# Side-chain swaps in a minibinder against the toxin RelE

The target is the addiction module toxin RelE from Actinomycetes.

Target sequence: MSFPKFAFAADPRALDDLREAPTEIRDLALLSLQDLVHGEQRGQRLDDRHGQDLSDCRKLYVDAKVDWRIVYQERPAPAGSLHKREIFLVAMRPRAGFEAYNTAFHRLGRTRTTASPRATAARARSPRTVSVRTSASPTPQRRTVPVATAAPTAPLAQKGPSR

Starting binder sequence: SRLRYRLIGALSMSKDFLEQASDDEDAKKRYKELLDAFKAADTDDVEELKKMFSEIFKIFLKDL

Here is the predicted structure of the unmutated complex.
């Protein structure tokens, strides 16, 4: 059994995706995640389309014959990890209607960015005017905190029966 | 078999995640025992292996 190339982490809501999926899809997803962690597969990088910036995410078919997607990121692993990088599961949802991608976008706390080409060119020429439409205009849904750390990782301080 | 090793690897990944993410020592022990029993199972029947895998992974998700 080879040593994994990545640590594994997940948004708790992505764990809920696994709980709620049909059993066959859930199990295929776990096998696909194992392949990612061992570097035996790597998902396709997502594009910034229609103002949804998911370019730091990748997608993988749960299985070639099913229309479900794993959406994940390759992140630096936390301090103390045996690995430098981790696979961070963001969502596991149907692809129909772009559900998997919209769900991931929302969980990452991002907002759609719409900059006109003219305003974008002006901002590129003058850094002091690049302030309002790209990174400097956060929304209340700015980020979903990485929920693998929000899974019950504050355990002993919260007394024994807390899960 | 190749399937058996993939399933063991996937359950081992889940075990490692549970150990990192949970402070429920009974759940960690239970899952380790289930994984050890899966490794010890003397079968290459694809459907039996998949059924055992599904039940163990269901327990993993419940314990999280």

All structures and binding outcomes here are computational estimates, and none has been measured.

## Step 1: R6K and A10E

Relative to the starting sequence, the swaps R6K and A10E are predicted to strongly disfavor complex formation. In the binder's first helix, R6 lies against target L31 and forms a salt bridge with D35, while A10 meets target L30 and Q34. The variant cannot be placed reliably. A shorter cation or a carboxylate beside leucine could be responsible, and neither swap is kept.

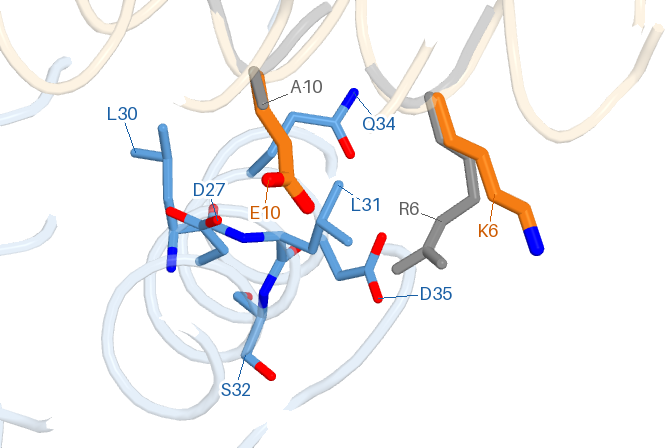
R6K and A10E laid onto the parent's pose, with old side chains gray, new ones orange and target residues, including L30, L31, Q34 and D35, blue. In every panel, a dashed line is a polar contact in that particular model; a bond that most other predictions lack is treated as absent in the text.

## Step 2: A10Y

Given A10Y, the model expects greatly diminished binding. Alanine presents only a methyl group to L30 and Q34 on a target helix, and with tyrosine no dependable bound arrangement emerges. The ring probably needs more room than this close approach allows, so A10 stays.

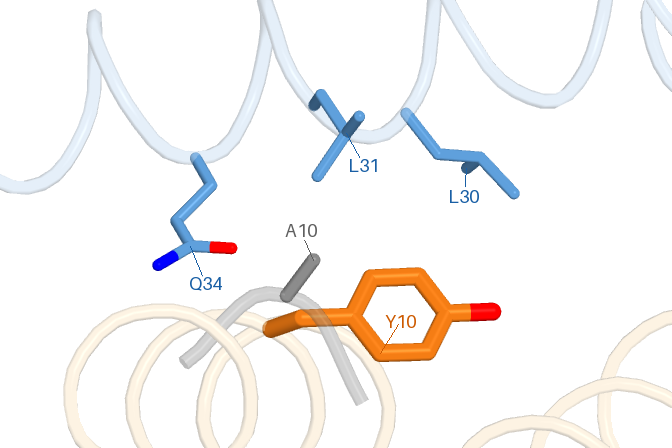
A10Y beside target L30, L31 and Q34.

## Step 3: R6K and D23V

The variant carrying R6K and D23V is predicted to bind far less tightly than the parent sequence and is dropped. Its placement is uncertain. Binder D23 sits in a loop without lasting target contact, so suspicion falls on replacing the arginine that pairs with target D35. An effect of valine on the loop cannot be excluded.

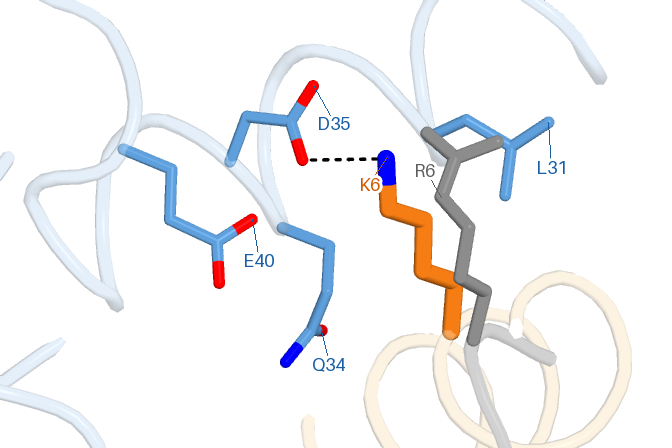
R6K with target L31, Q34, D35 and E40.

## Step 4: A21N

Introduce A21N and the result is essentially no shift in predicted binding. Neither residue at this first-helix position holds a target contact, yet the binder moves. Its Y5 gains packing and hydrogen bonds with target H38, while its L7 leaves target L31 and its A10 and M13 leave target L30. These changes may offset one another, and the parent sequence stands.

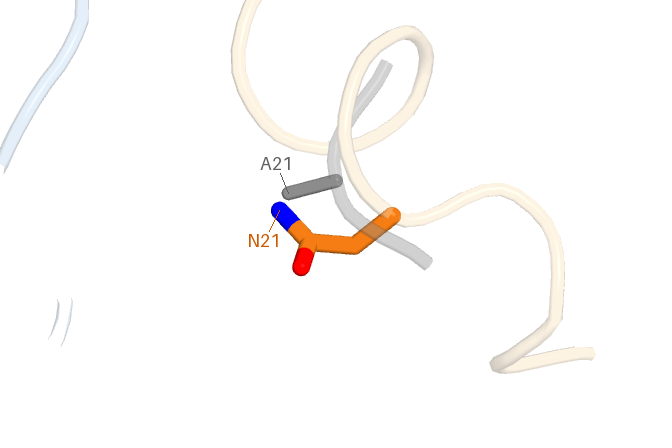
A21N, with the old binder laid onto the new pose and no target residue near enough to draw.

## Step 5: F17I

Introduced into the binder, F17I gives a computed affinity that is severely compromised. Phenylalanine reaches from the first helix to F8 and A9 on a target strand and to target L15. Isoleucine retains only F8, and binder A10 loses target Q34. A compact, branched side chain appears to be a poor substitute for a flat ring here, and F17 remains.

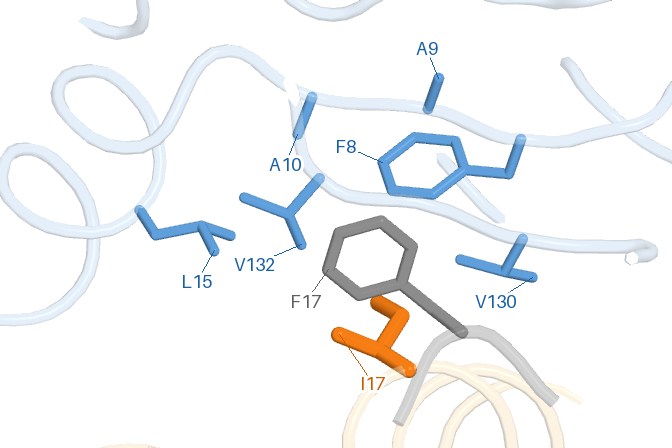
F17I among target residues including F8, A9, A10 and L15.

## Step 6: F53L

Compared with the parent sequence, F53L seems in the model to disfavor complex formation heavily. F53, in the binder's third helix, covers target D27, L30 and L31, whereas the leucine variant has no well-defined position on the target. Leucine preserves hydrophobicity but presumably lacks the breadth to span this patch. The swap is discarded.

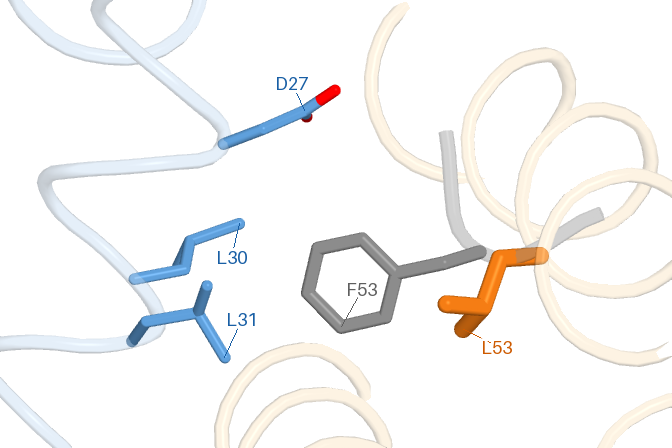
F53L facing target D27, L30 and L31.

## Step 7: M13L

With M13L, binding is expected to be much diminished. The methionine extends from the first helix among target F8, L30, L33, Q34 and V37, and its replacement leaves the complex unresolved. Leucine's bulky, forked tip may fit badly where a slender chain is accommodated. The parent sequence is unchanged.

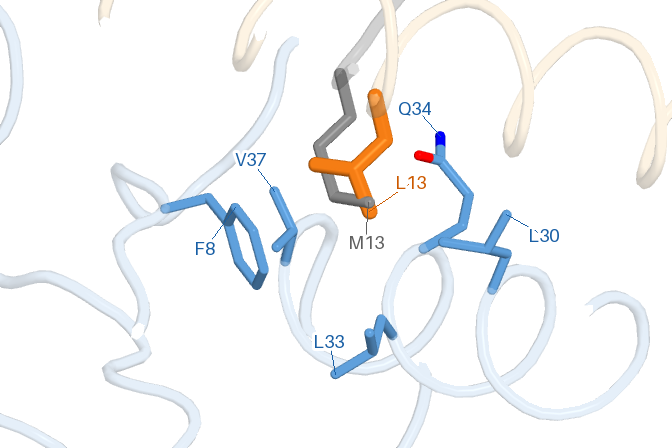
M13L with target F8, L30, L33, Q34 and V37.

## Step 8: F57N

The F57N variant is predicted to bind more tightly than the parent sequence. On the third helix, phenylalanine rests against target R26 and L30. Asparagine gives up R26, keeps L30 and adds a hydrogen bond to target D27. Elsewhere, binder A10 loses target L30, and binder M13 loses target L30 and Q34.

An amide is a natural donor to a carboxylate, and that pairing plausibly outweighs the lost packing. F57N is carried forward into the parent sequence.

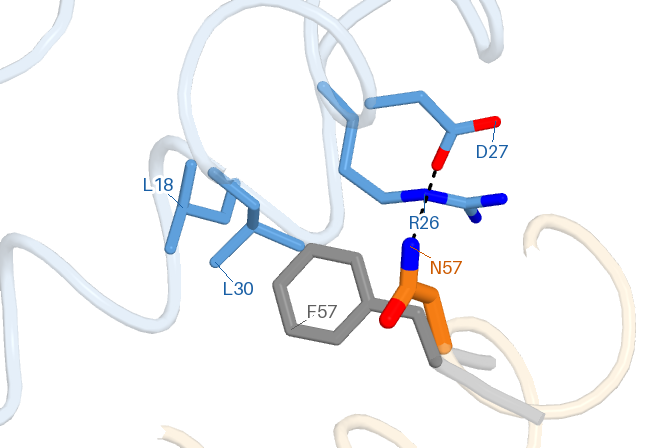
F57N near target L18, R26, D27 and L30.

## Step 9: S54R

Make the swap S54R and a steep decline in predicted binding follows. This third-helix serine has a backbone hydrogen bond with target R26 and also hydrogen-bonds to target D27. Arginine could in principle pair with D27, but the variant finds no credible placement. Its bulk, or repulsion from R26, may be the obstacle, and S54 is retained.

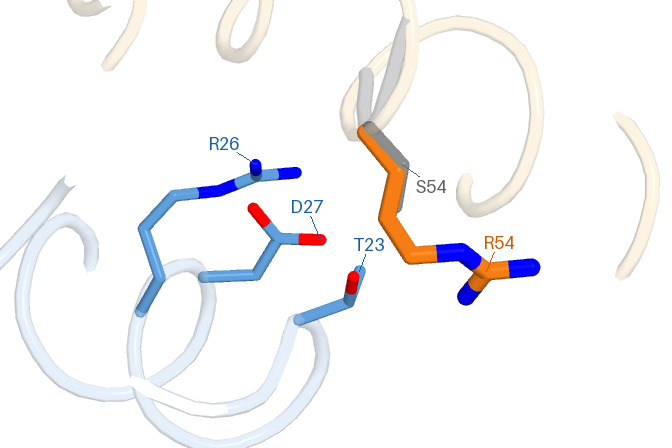
S54R laid onto the parent's pose beside target T23, R26 and D27.

## Step 10: N57Q

Placed in the binder, N57Q gives a sharply reduced modelled affinity. Glutamine still touches target L30 but lacks the hydrogen bond to D27. The pose changes, separating binder A10 from target Q34 and binder F53 from target L31. The extra methylene apparently carries the amide out of register with its partner, so N57 stays.

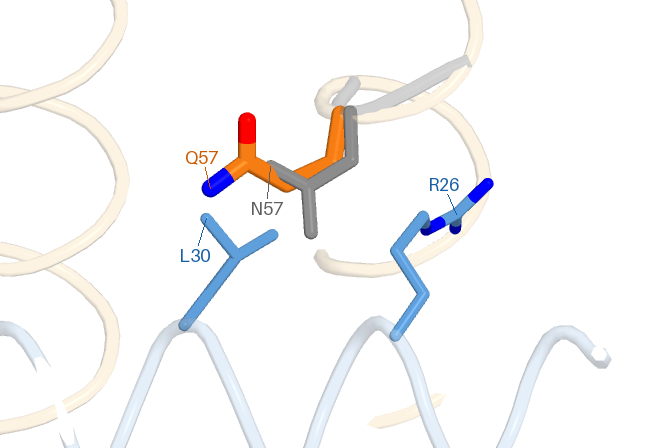
N57Q with target R26 and L30, the old binder laid onto the new pose.

## Step 11: D16P

Against the parent sequence, D16P is predicted to make complex formation far less favorable. Binder D16 has no persistent target contact, yet the proline variant cannot be positioned with confidence. Proline lacks the backbone NH that a helix relies on and likely distorts the segment bearing binder M13 and F17. It is not kept.

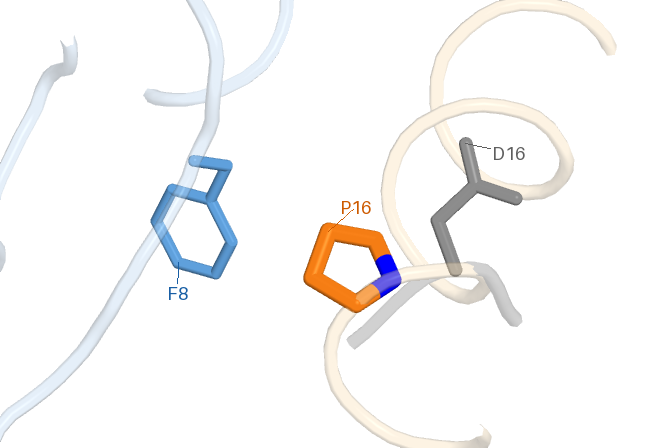
D16P laid onto the parent's pose, with target F8.

## Step 12: A10M and L61W

Given A10M and L61W, the model expects much weaker binding. Binder position 10 trades target Q34 for L30 and L31. In the third helix, tryptophan keeps the leucine's contacts with target L18, R19 and R26 and adds L30, but loses the backbone hydrogen bond with R19.

Binder L7 and F53 meanwhile lose target L31, and binder N57 loses target L30. The larger side chains may displace their neighbors, although their separate effects are unknown. Both are dropped.

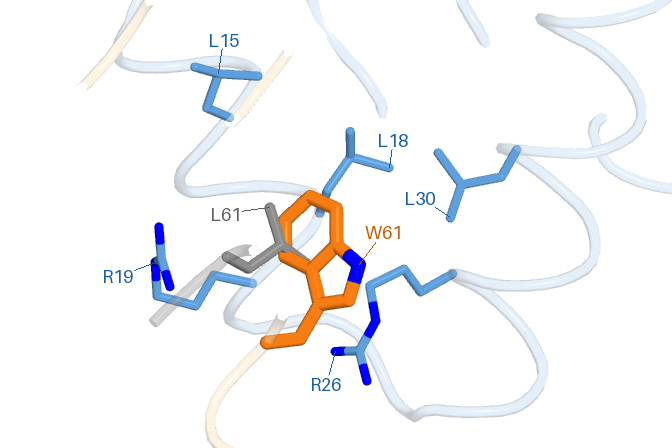
L61W among target L15, L18, R19, R26 and L30.

## Step 13: M13N

In the prediction, the M13N variant binds more tightly than the parent sequence. Methionine's nonpolar contacts with target F8, L33 and V37 give way to a hydrogen bond between asparagine and target H38, and the binder settles differently. The small amide seems to reach a polar partner that leucine could not use in this way. The parent sequence now carries M13N and F57N.

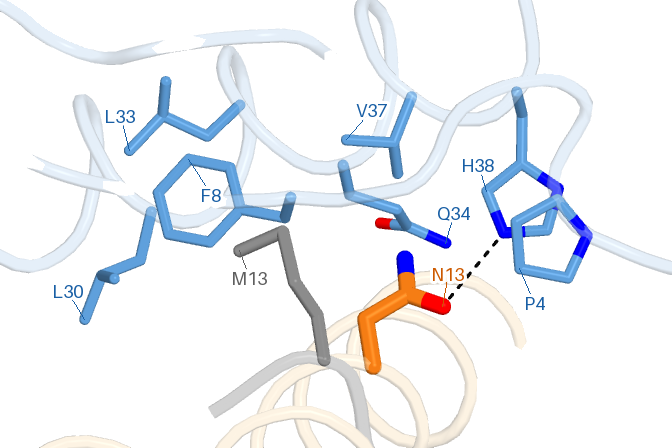
M13N with target residues including F8, L33, V37 and H38.

## Step 14: S54E and N57K

Introduce S54E with N57K and predicted binding falls drastically. Both original residues hydrogen-bond to target D27, and the variant yields no trustworthy complex. Glutamate would bring like charges together, while lysine may be too long, as glutamine appears to be. Either could account for the loss, and neither is adopted.

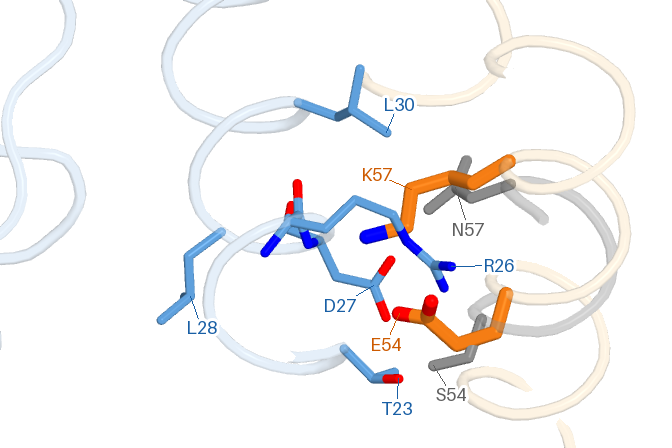
S54E and N57K laid onto the parent's pose near target T23, R26, D27, L28 and L30.

## Step 15: F53K

Built into the binder, F53K gives an expected affinity that is badly compromised. The parent's ring lies across target D27 and L31, while the lysine variant has no reliable bound position. A possible charge pair with D27 seems no replacement for that surface. Together with F53L, this suggests a need for the ring, which is retained.

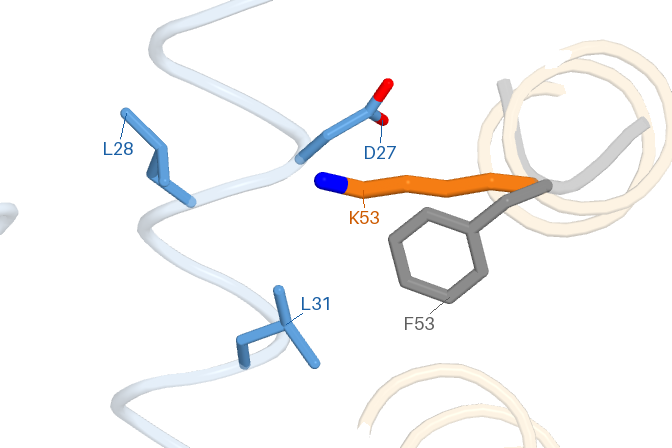
F53K laid onto the parent's pose beside target D27, L28 and L31.

## Step 16: F17Y

Relative to the parent sequence, F17Y seems to leave predicted complex formation about the same. Phenylalanine contacts target F8 and L15, whereas tyrosine, in a shifted pose, contacts only F8. Isoleucine also keeps only F8 yet fares far worse, which points to aromatic shape as the property that matters. The parent sequence keeps F17.

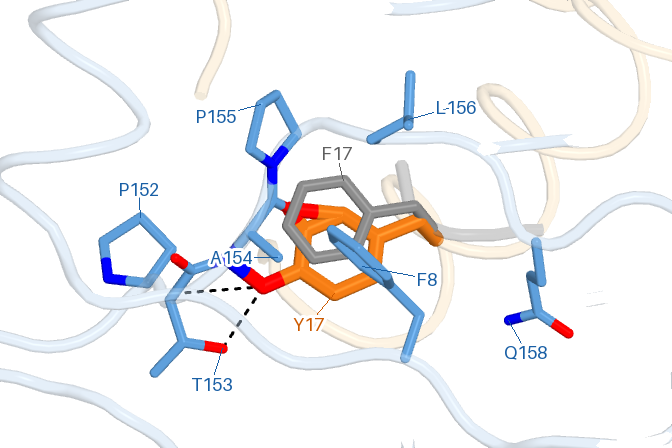
F17Y with target F8 and residues near the target's C-terminus, including P152, P155 and L156.

## Step 17: A21F

With A21F, the model anticipates greatly diminished binding. The binder shifts, but neither alanine nor phenylalanine engages the target consistently, so the contacts do not explain why this swap costs so much more than A21N. A21 remains.

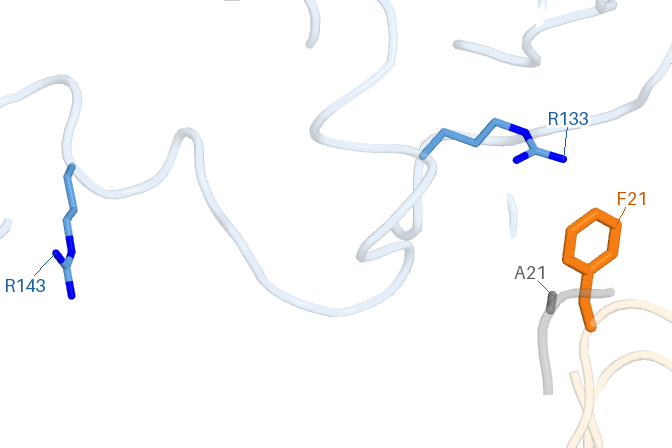
A21F with target R133 and R143.

## Step 18: R6M and A21D

The variant with R6M and A21D is computed to bind far less tightly than the parent sequence, and its bound geometry is unresolved. Methionine might still lie along target L31 but cannot reproduce arginine's salt bridge with D35. Although binder A21 has no stable target partner, A21F shows that the position can matter, so blame cannot be assigned. Neither swap is kept.

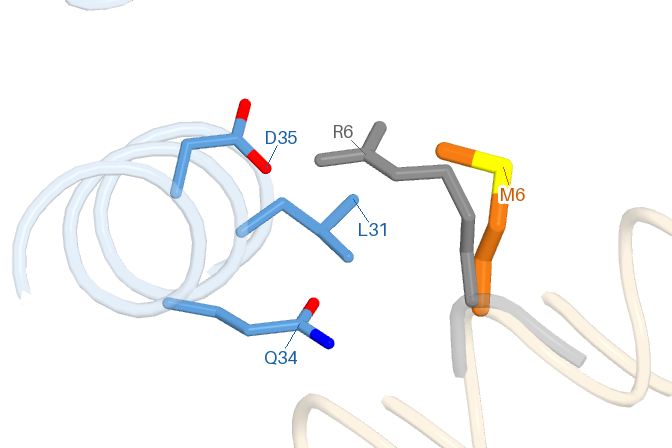
R6M laid onto the parent's pose beside target L31, Q34 and D35.

## Step 19: N13M and F17Y

Introduced together, N13M and F17Y give an improved predicted affinity. Methionine gives up the hydrogen bond to target H38 and returns to F8, L33 and V37. Tyrosine keeps the ring's contacts with target F8 and L15 and adds A9. As the pose adjusts, binder Y5 gains a hydrogen bond to target S2, and binder A10 meets target L31.

F17Y alone is neutral, and alongside F17 methionine fares worse than asparagine. The benefit therefore appears to belong to the pair, which sit a helical turn apart and both touch target F8. Both swaps are carried forward.

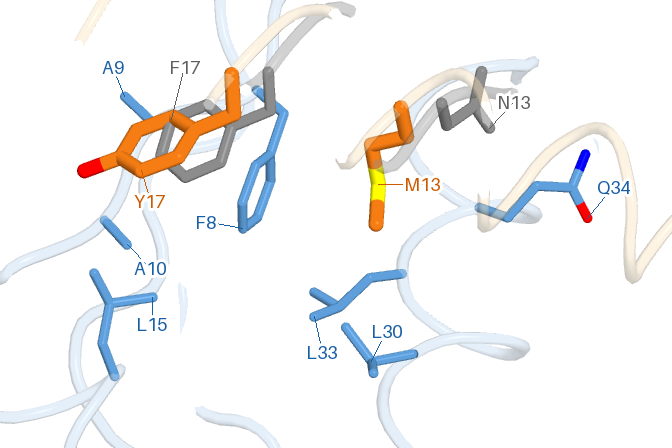
N13M and F17Y among target residues including F8, A9, L15 and L33.

## The resulting design

The best design of the series comes from step 19. It differs from the start by F17Y and F57N, is predicted to bind far better, and has a confidently modelled interface.

Final binder sequence: SRLRYRLIGALSMSKDYLEQASDDEDAKKRYKELLDAFKAADTDDVEELKKMFSEINKIFLKDL

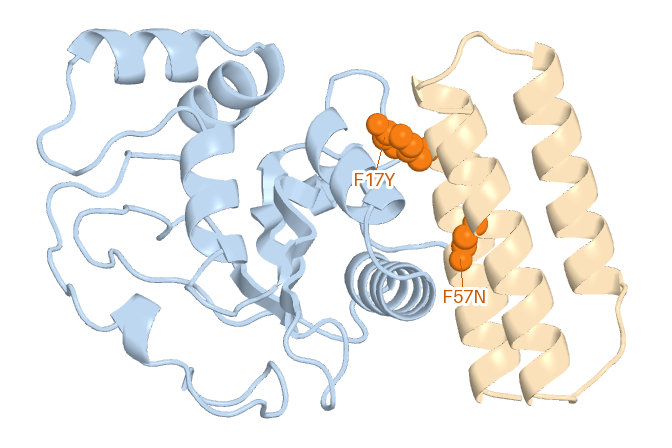
The whole final complex, with the target pale blue, the binder pale orange and the side chains changed by F17Y and F57N as orange spheres.

## What RelE wants from a binder

The predictions favor two helices that combine nonpolar contacts with closely fitted polar ones. On the binder's first helix, they favor an aromatic ring at position 17 against target F8, A9 and L15, best of all tyrosine paired with M13 against target F8, L33 and V37. With phenylalanine at 17, asparagine is preferred at 13. Position 10 does best small, beside target L31 and Q34. Arginine at 6 supplies the salt bridge to target D35 and seems worth preserving, though it is never swapped alone. Binder Y5 adds hydrogen bonds to target S2 and E40.

On the third helix, the predictions favor phenylalanine at 53 over target D27 and L31, and short hydrogen-bonding side chains, serine at 54 and asparagine at 57, directed at D27. Binder L61 lies against target L18, R19 and R26, and the binder's terminal L64 reaches target L15.

The predictions argue against large rings at binder positions 10 and 21, leucine at 13, proline within the first helix, loss of the ring at 17 or 53, and long side chains at 54 or 57. Even swaps as conservative as M13L and N57Q carry large predicted costs, so length and shape appear to matter here as much as chemical class.